# Side-chain substitutions in a minibinder against RsfS

The target is ribosomal silencing factor RsfS from a Planctomycetota bacterium: MPTRPVFELPADPATWSSQELAFGLALAADEQKAEDVCVLGVQELLYVTDYFVLATTQSARQTKALADALNETAKKALGHKGRVEGNQRSAWLLIDLGNVVVHILTEEAREFYALDELWADADRYEITPEGEDESPVAEEVGSDAPTEE

The starting binder has 92 residues: MSLDEQVQELYDQFENDEITPDELLEKLEKAFDENEEFIESHGLSPLIDYVAFAGRVVDAIKKSDSPEEAEKLKKLVLILLQVIVEVLKKVN

The two are predicted to dock like this:
């Protein structure tokens, strides 16, 4: 896919759509130095949620710190924190925000479960900050089917 | 029977159309409810949300009028069950 236009996040998280929330969380994860951060559009597959945000951490301690940071972002956007499933010792922590679900996995769990490969038919976006201090650039990867309704 | 074996059995039954989507969801939720202490003590709470996902996908299967979409959604439920089983096996 060629380079996509910058997908700009509104400055006030309280105005974010579900897609903007997913990207805002992905950006926050990248800022926390999580690896392999991506967003999967799953609305056509799951009915129950619109986006997965995947992030990889190096340790259970990093997983918990990231979850706390992402819940702070979610609170600004939604007015409430997500439901966190798991704890810092888990290879896999989940934050359920309704229309967006965050998966934080250790490298071993990320490779083992391969969630992003399981959803290969979903629209996939990787976060590529355009500048060090600017809005994120979402680059669509691996999707060739237009979304419609 | 251990929880991973219970979920594997549900996977097999659902894959072979031996149980309905409703029967799958009911039995899956019951298995998790009956194993709540095991789930919590082993840090497996994210699987509770995957059970909820499976339940909502099952609901979508029931509402689908497209056999092709229903089959794709059934495959998704099976993938979710497989993830659940694989995680459970690691802590048994």
């Amino acid at each position: 896919m060629p380079t996509r236009p910058v997908f700009e996040l509104p400055a006030d998280p309280a105005t974010w759509s579900s897609q903007e929330l997913a990207f805002g969380l992905a950006l926050a994860a990248d800022e926390q130095k999580a690896e392999d951060v991506c967003v999967l559009g799953v609305q056509e597959l799951l009915y129950v949620t619109d986006y997965f945000v995947l992030a990889t951490t190096q340790s259970a301690r990093q997983t918990k710190a990231l979850a706390d940071a992402l819940n702070e972002t979610a609170k600004k956007a939604l007015g409430h924190k997500g439901r966190v499933e798991g704890n810092q010792r888990s290879a896999w922590l989940l934050i359920d925000l309704g229309n967006v679900v965050v998966h934080i996995l250790t490298e071993e769990a990320r490779e083992f479960y391969a969630l992003d490969e399981l959803w290969a038919d979903a629209d996939r976006y990787e976060i590529t900050p355009e500048g060090e201090d600017e809005s994120p650039v979402a680059e669509e990867v691996g999707s060739d089917a237009p979304t419609e309704e | 029977m251990s929880l991973d074996e219970q979920v594997q059995e549900l996977y097999d039954q659902f894959e072979n159309d031996e149980i309905t989507p409703d029967e799958l969801l009911e039995k899956l939720e019951k298995a998790f409810d009956e194993n709540e202490e095991f789930i919590e003590s082993h840090g497996l709470s994210p699987l509770i949300d995957y059970v909820a996902f499976a339940g909502r996908v099952v609901d979508a299967i029931k509402k689908s009028d497209s056999p092709e979409e229903a089959e794709k959604l059934k495959k998704l439920v099976l993938i979710l069950l497989q993830v659940i089983v694989e995680v459970l096996k690691k802590v048994n």

The binder meets RsfS with its third and fourth helices. Helix 3 lies across target strands bearing Glu85, Trp92, Leu94, Asp96 and Val101, and reaches a loop at Tyr47 and Val48. Helix 4 rests against hydrophobic residues in the target's helices, including Leu46, Phe112, Tyr113, Leu118 and Trp119. Every structure and outcome here is computed, and none is measured in an experiment.

1. With valine in place of Lys90, the binder is predicted to bind less well than the starting design, which remains the current lead. The lysine, on helix 4, lies against target Phe112, whereas the mutant cannot be placed reliably on the target. Short, branched valine may lack the reach of lysine's long hydrocarbon stem.

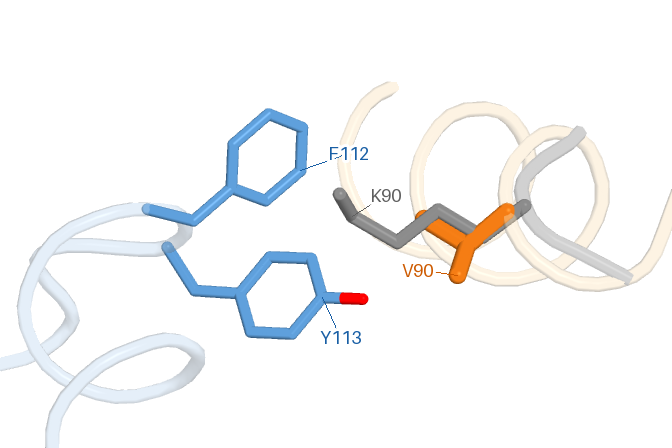
Valine (orange) in place of Lys90 (gray), overlaid on the earlier design's pose, with target Phe112 and Tyr113 in blue. Each close-up shows one of several predicted models, with close polar atoms joined by dashes; the discussion ignores those that don't recur across predictions.

2. The modeled complex suggests that serine in place of Asp49 greatly tightens binding. The aspartate on helix 3 touches target Leu94 and Asp96, but holds its negative charge close to those of target Glu85 and Asp96. Serine keeps the Leu94 contact and is uncharged, so relief of repulsion is the likely explanation. Helix 4 also engages further: binder Ile79 meets target Trp119, binder Glu86 meets target Leu118, and binder Lys90 hydrogen-bonds to the backbone of target Phe112. This mutant becomes the current lead.

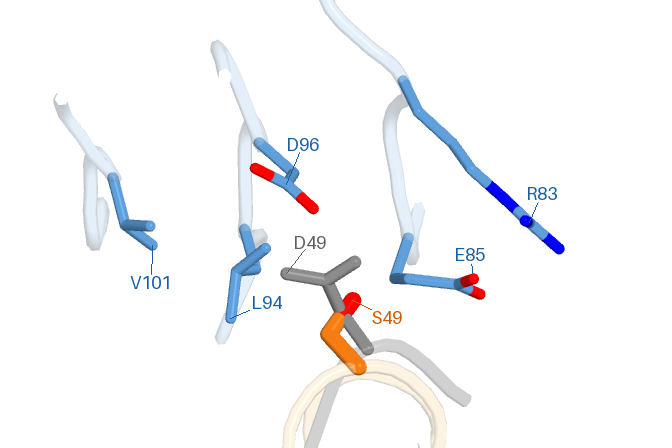
Serine in place of Asp49, with target Glu85, Leu94 and Asp96.

3. For valine in place of Leu73 together with alanine in place of Val83, predicted affinity improves over the current lead. Both sit on helix 4. Position 73 gives up its contact with target Tyr47, while position 83, previously against target Trp119, now touches Leu118 as well. Binder Phe53 reaches target Phe52, and binder Lys90 loses its hydrogen bond. Alanine may let the helix settle closer, although neither substitution is tested alone here. Both are carried forward.

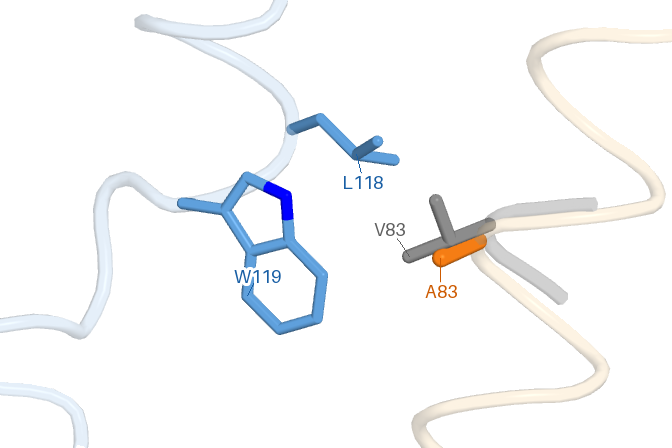
Alanine in place of Val83, with target Leu118 and Trp119.

4. This mutant has valine in place of Ala60, glutamine in place of Ala83 and phenylalanine in place of Lys90, and the computed verdict is strongly destabilizing for binding. In the current lead, these positions touch target Tyr47, the Leu118 and Trp119 pair, and the Phe112 and Tyr113 pair, respectively. The mutant has no dependable bound arrangement. A larger, polar glutamine could fit poorly at position 83, but the other substitutions may share the blame. None is kept.

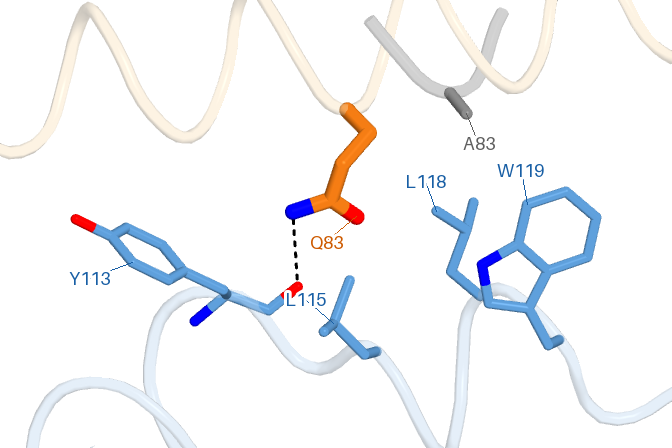
Glutamine in place of Ala83, with target Tyr113, Leu115, Leu118 and Trp119.

5. Aspartate in place of both Ser45 and Pro46, with arginine in place of Ala83, sharply weakens predicted affinity. On helix 3 of the current lead, Ser45 hydrogen-bonds to the backbone of target Gly86, and Pro46 rests on target Trp92 and Leu94. The mutant's placement is too uncertain to read contacts from. Plausibly, acids near target Glu85 bring back repulsion, while a bulky, charged arginine sits badly against target Leu118 and Trp119. The current lead stands.

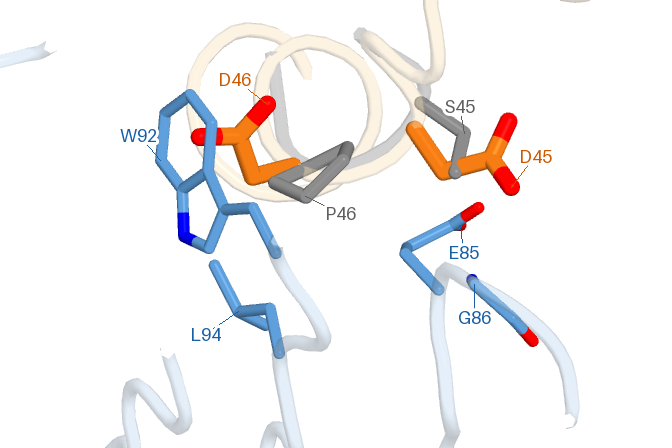
Aspartates in place of Ser45 and Pro46, overlaid on the earlier design's pose, with target Glu85, Gly86, Trp92 and Leu94.

6. With arginine in place of Val57, the binder is expected to track the current lead closely. Either side chain touches target Val48 from helix 3, though neighboring binder Arg56 loses its own contact with that residue. Arginine's hydrocarbon stem seems able to stand in for valine. The substitution is not kept.

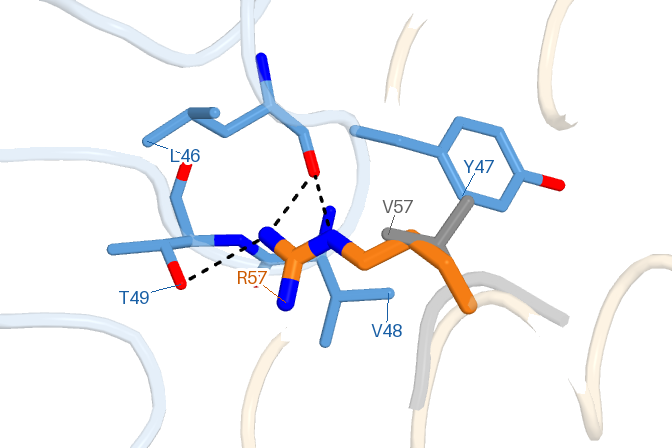
Arginine in place of Val57, with target Leu46, Tyr47, Val48 and Thr49.

7. The modeled complex suggests that isoleucine in place of Leu76 tightens binding. This helix 4 position keeps target Tyr47 as a partner and trades target Leu45 for Leu46, while binder Phe53 parts from target Phe52. Leucine and isoleucine are the same size and branch at different carbons, so the gain probably reflects shape. The mutant becomes the current lead.

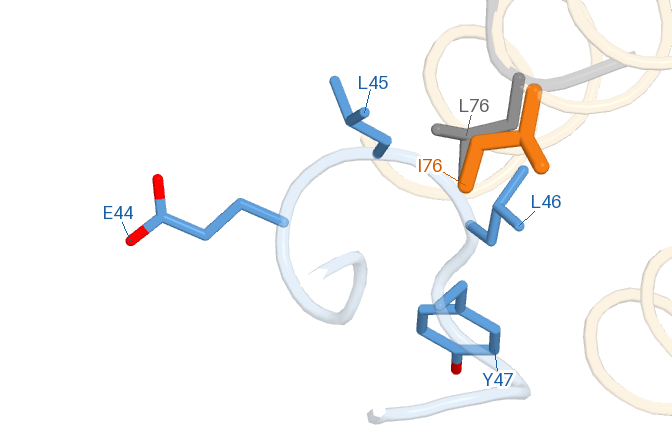
Isoleucine in place of Leu76, with target Leu45, Leu46 and Tyr47.

8. For alanine in place of Lys90, predicted affinity declines from that of the current lead. Lysine spans target Phe112 and Tyr113, but alanine reaches only Phe112. Together with the earlier valine mutant, this suggests that length matters here, since a long aliphatic chain can lie along aromatic rings. Lysine stays.

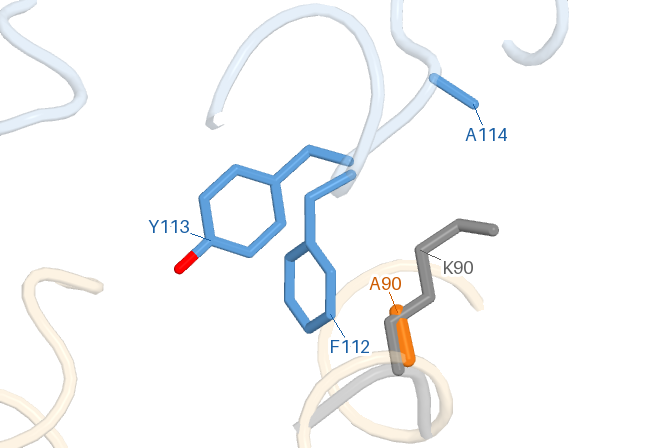
Alanine in place of Lys90, with target Phe112, Tyr113 and Ala114.

9. Lysine in place of Arg56 leaves predicted affinity about as it is. The arginine on helix 3 touches target Val48 and forms a salt bridge with target Asp96, and lysine keeps only the Val48 contact. The bridge may add little, or a positive charge nearby may be enough. The current lead retains arginine.

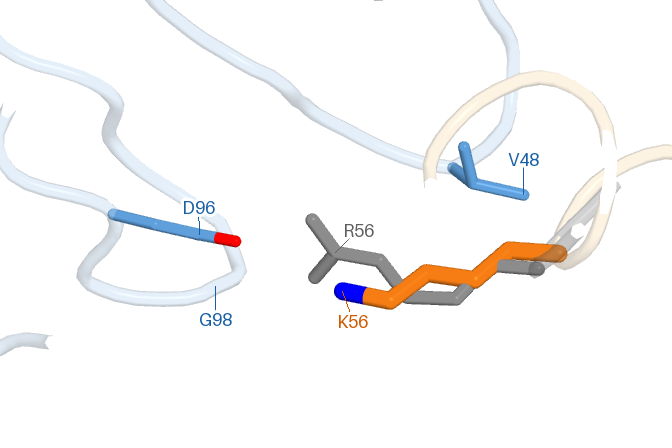
Lysine in place of Arg56, with target Val48, Asp96 and Gly98.

10. This mutant has tyrosine in place of Val91, and the computed verdict is neutral for binding. At the end of helix 4, valine touches target Phe112. Tyrosine keeps that contact and adds packing and a hydrogen bond with target Tyr113, while binder Leu44 meets target Trp92. The contacts do not explain why no gain follows, and the substitution is set aside.

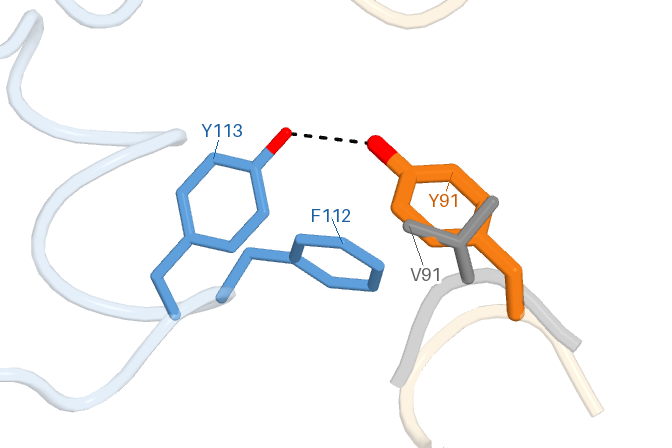
Tyrosine in place of Val91, with target Phe112 and Tyr113.

11. With leucine in place of Phe53, phenylalanine in place of Ile76 and glutamate in place of Ala83, the binder is predicted to underperform the current lead. Position 53, on helix 3, loses target Val101 and only grazes target Val48 and Thr49. Binder Phe76 adds target Leu45 to that position's partners, and binder Ile79 reaches Leu45 too. Binder Glu83 touches target Leu118 and Trp119, as alanine does. Looser packing at 53 or a charge against hydrophobic residues at 83 could account for the loss, but the effects cannot be separated. None of the three is kept.

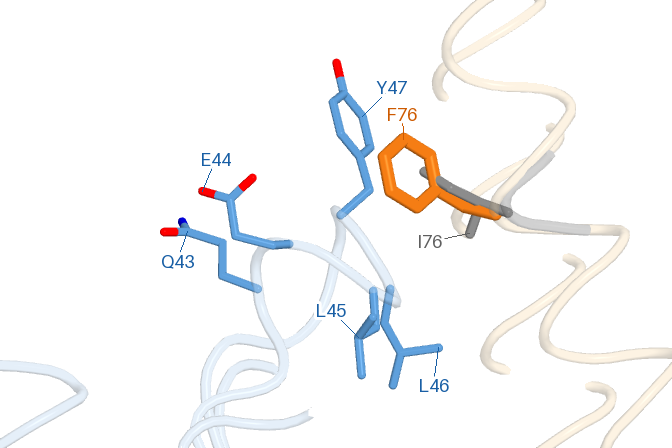
Phenylalanine in place of Ile76, with target Leu45, Leu46 and Tyr47.

12. The modeled complex suggests that leucine in place of Ile48, methionine in place of Phe53 and alanine in place of Ile76 together tighten binding. Position 48, on helix 3, stays against target Glu85. Position 53 moves from target Val101 to Thr49 and Phe52, and position 76 keeps target Leu46 while releasing Tyr47. Binder Glu69 and Val73 now meet that tyrosine, and binder Ser49 hydrogen-bonds to target Asp96, although binder Arg56 and Val57 ease away from target Val48. Flexible methionine and small alanine may let the helices reseat, but the credit belongs to the set. This mutant becomes the current lead.

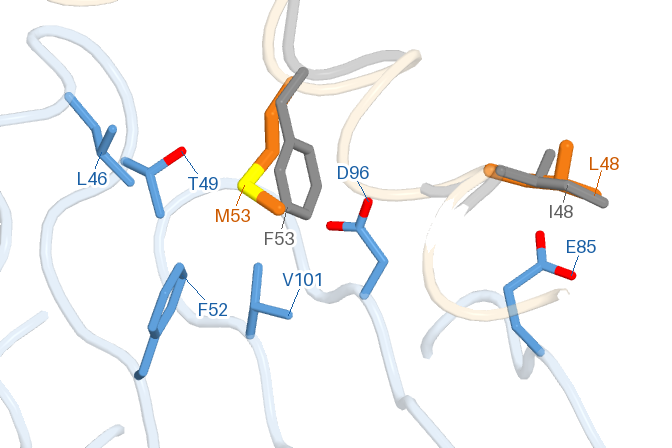
Methionine in place of Phe53 and leucine in place of Ile48, with target Thr49, Phe52, Glu85 and Val101.

13. For asparagine in place of Leu48 with glycine in place of Ala76, predicted affinity shows no real departure from the current lead. The contact between position 48 and target Glu85 becomes faint, and glycine only brushes target Leu45 and Leu46. Meanwhile binder Pro46 picks up target Glu85 and binder Val57 regains target Val48, which may compensate. Neither substitution is carried forward.

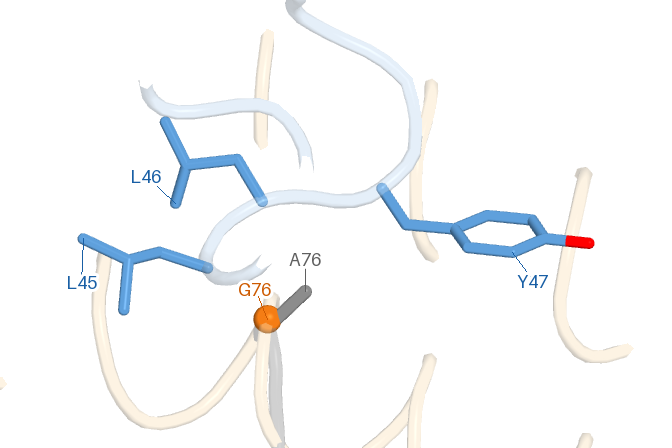
Glycine in place of Ala76, with target Leu45, Leu46 and Tyr47.

14. This mutant restores leucine in place of Val73, and the computed verdict is neutral for binding. Both side chains lie against target Tyr47. With leucine, binder Ala60 and Glu69 lose their hold on that tyrosine, including the hydrogen bond from Glu69, while binder Arg56 and Val57 return to target Val48. These shifts may cancel. Valine stays.

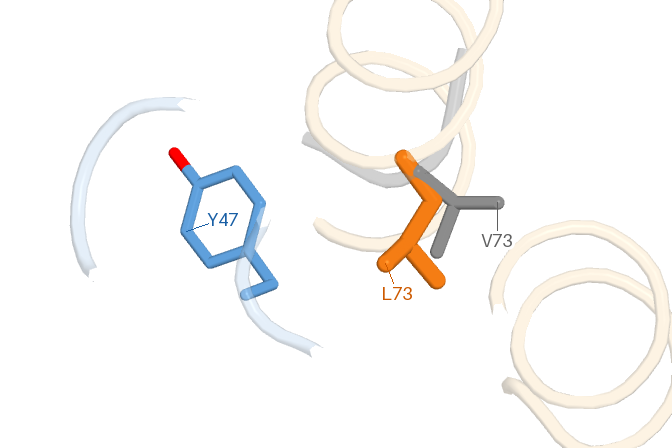
Leucine in place of Val73, with target Tyr47.

15. Glycine in place of Val57, leucine in place of Val73 and threonine in place of Ile79 together leave predicted affinity essentially unchanged. Position 57 touches the target only lightly before and after, and position 73 slackens against target Tyr47. On helix 4, Thr79 keeps target Leu46 and Trp119 but loses Leu45. Target Tyr47 also loses its contact with binder Ala60 and its hydrogen bond with binder Glu69. Perhaps offsetting this, binder Arg56 meets target Val48 and hydrogen-bonds to target Thr49 and the Gly98 backbone. The current lead stands.

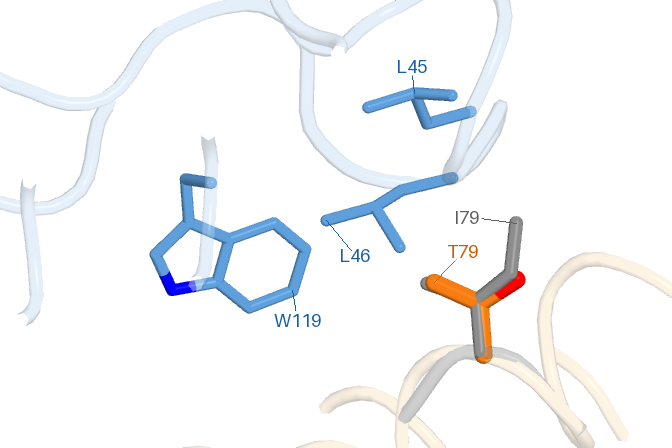
Threonine in place of Ile79, with target Leu45, Leu46 and Trp119.

The best design overall is mutant 12: MSLDEQVQELYDQFENDEITPDELLEKLEKAFDENEEFIESHGLSPLLSYVAMAGRVVDAIKKSDSPEEAEKVKKAVLILLQAIVEVLKKVN

It differs from the start at Leu48, Ser49, Met53, Val73, Ala76 and Ala83. Its interface is modeled with confidence, and it is predicted to bind far better than the starting design.

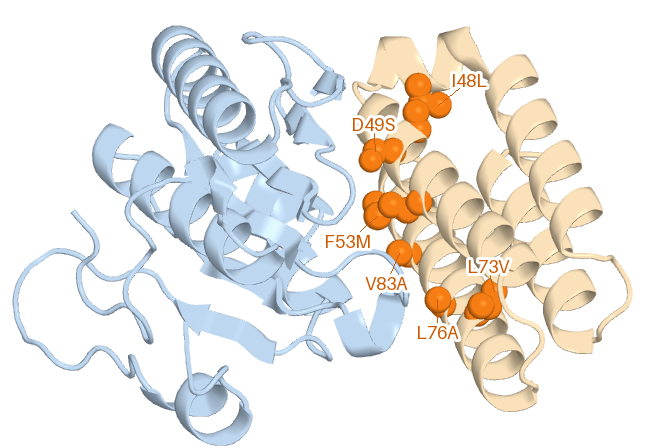
The final complex, with the target in pale blue, the binder in pale orange and the side chains that differ from the start as orange spheres.

Against RsfS, the predictions favor a largely hydrophobic face built from two helices. On helix 3, Pro46 and Leu47 cover target Trp92, Tyr50 meets target Leu94, His103 and Trp119, and Ser45 hydrogen-bonds to the target backbone. The clearest preference is at binder position 49, where small, neutral serine does far better than aspartate beside target Glu85 and Asp96. Methionine at 53, against target Thr49 and Phe52, is favored as part of a combination.

On helix 4, the predictions favor a long side chain such as lysine at 90, lying across target Phe112 and Tyr113. They also lean toward alanine at 83, against target Leu118 and Trp119, though that position only ever changes alongside others. Positions 76 and 79 cover the area around target Leu46. Isoleucine does better than leucine at 76, yet smaller residues are accommodated at both positions in combination. Binder positions 48, 56, 57, 73 and 91 tolerate the alternatives tried. The predictions argue against acids near the target's acidic pair, short side chains at 90 and, less certainly, large polar or charged ones at 83.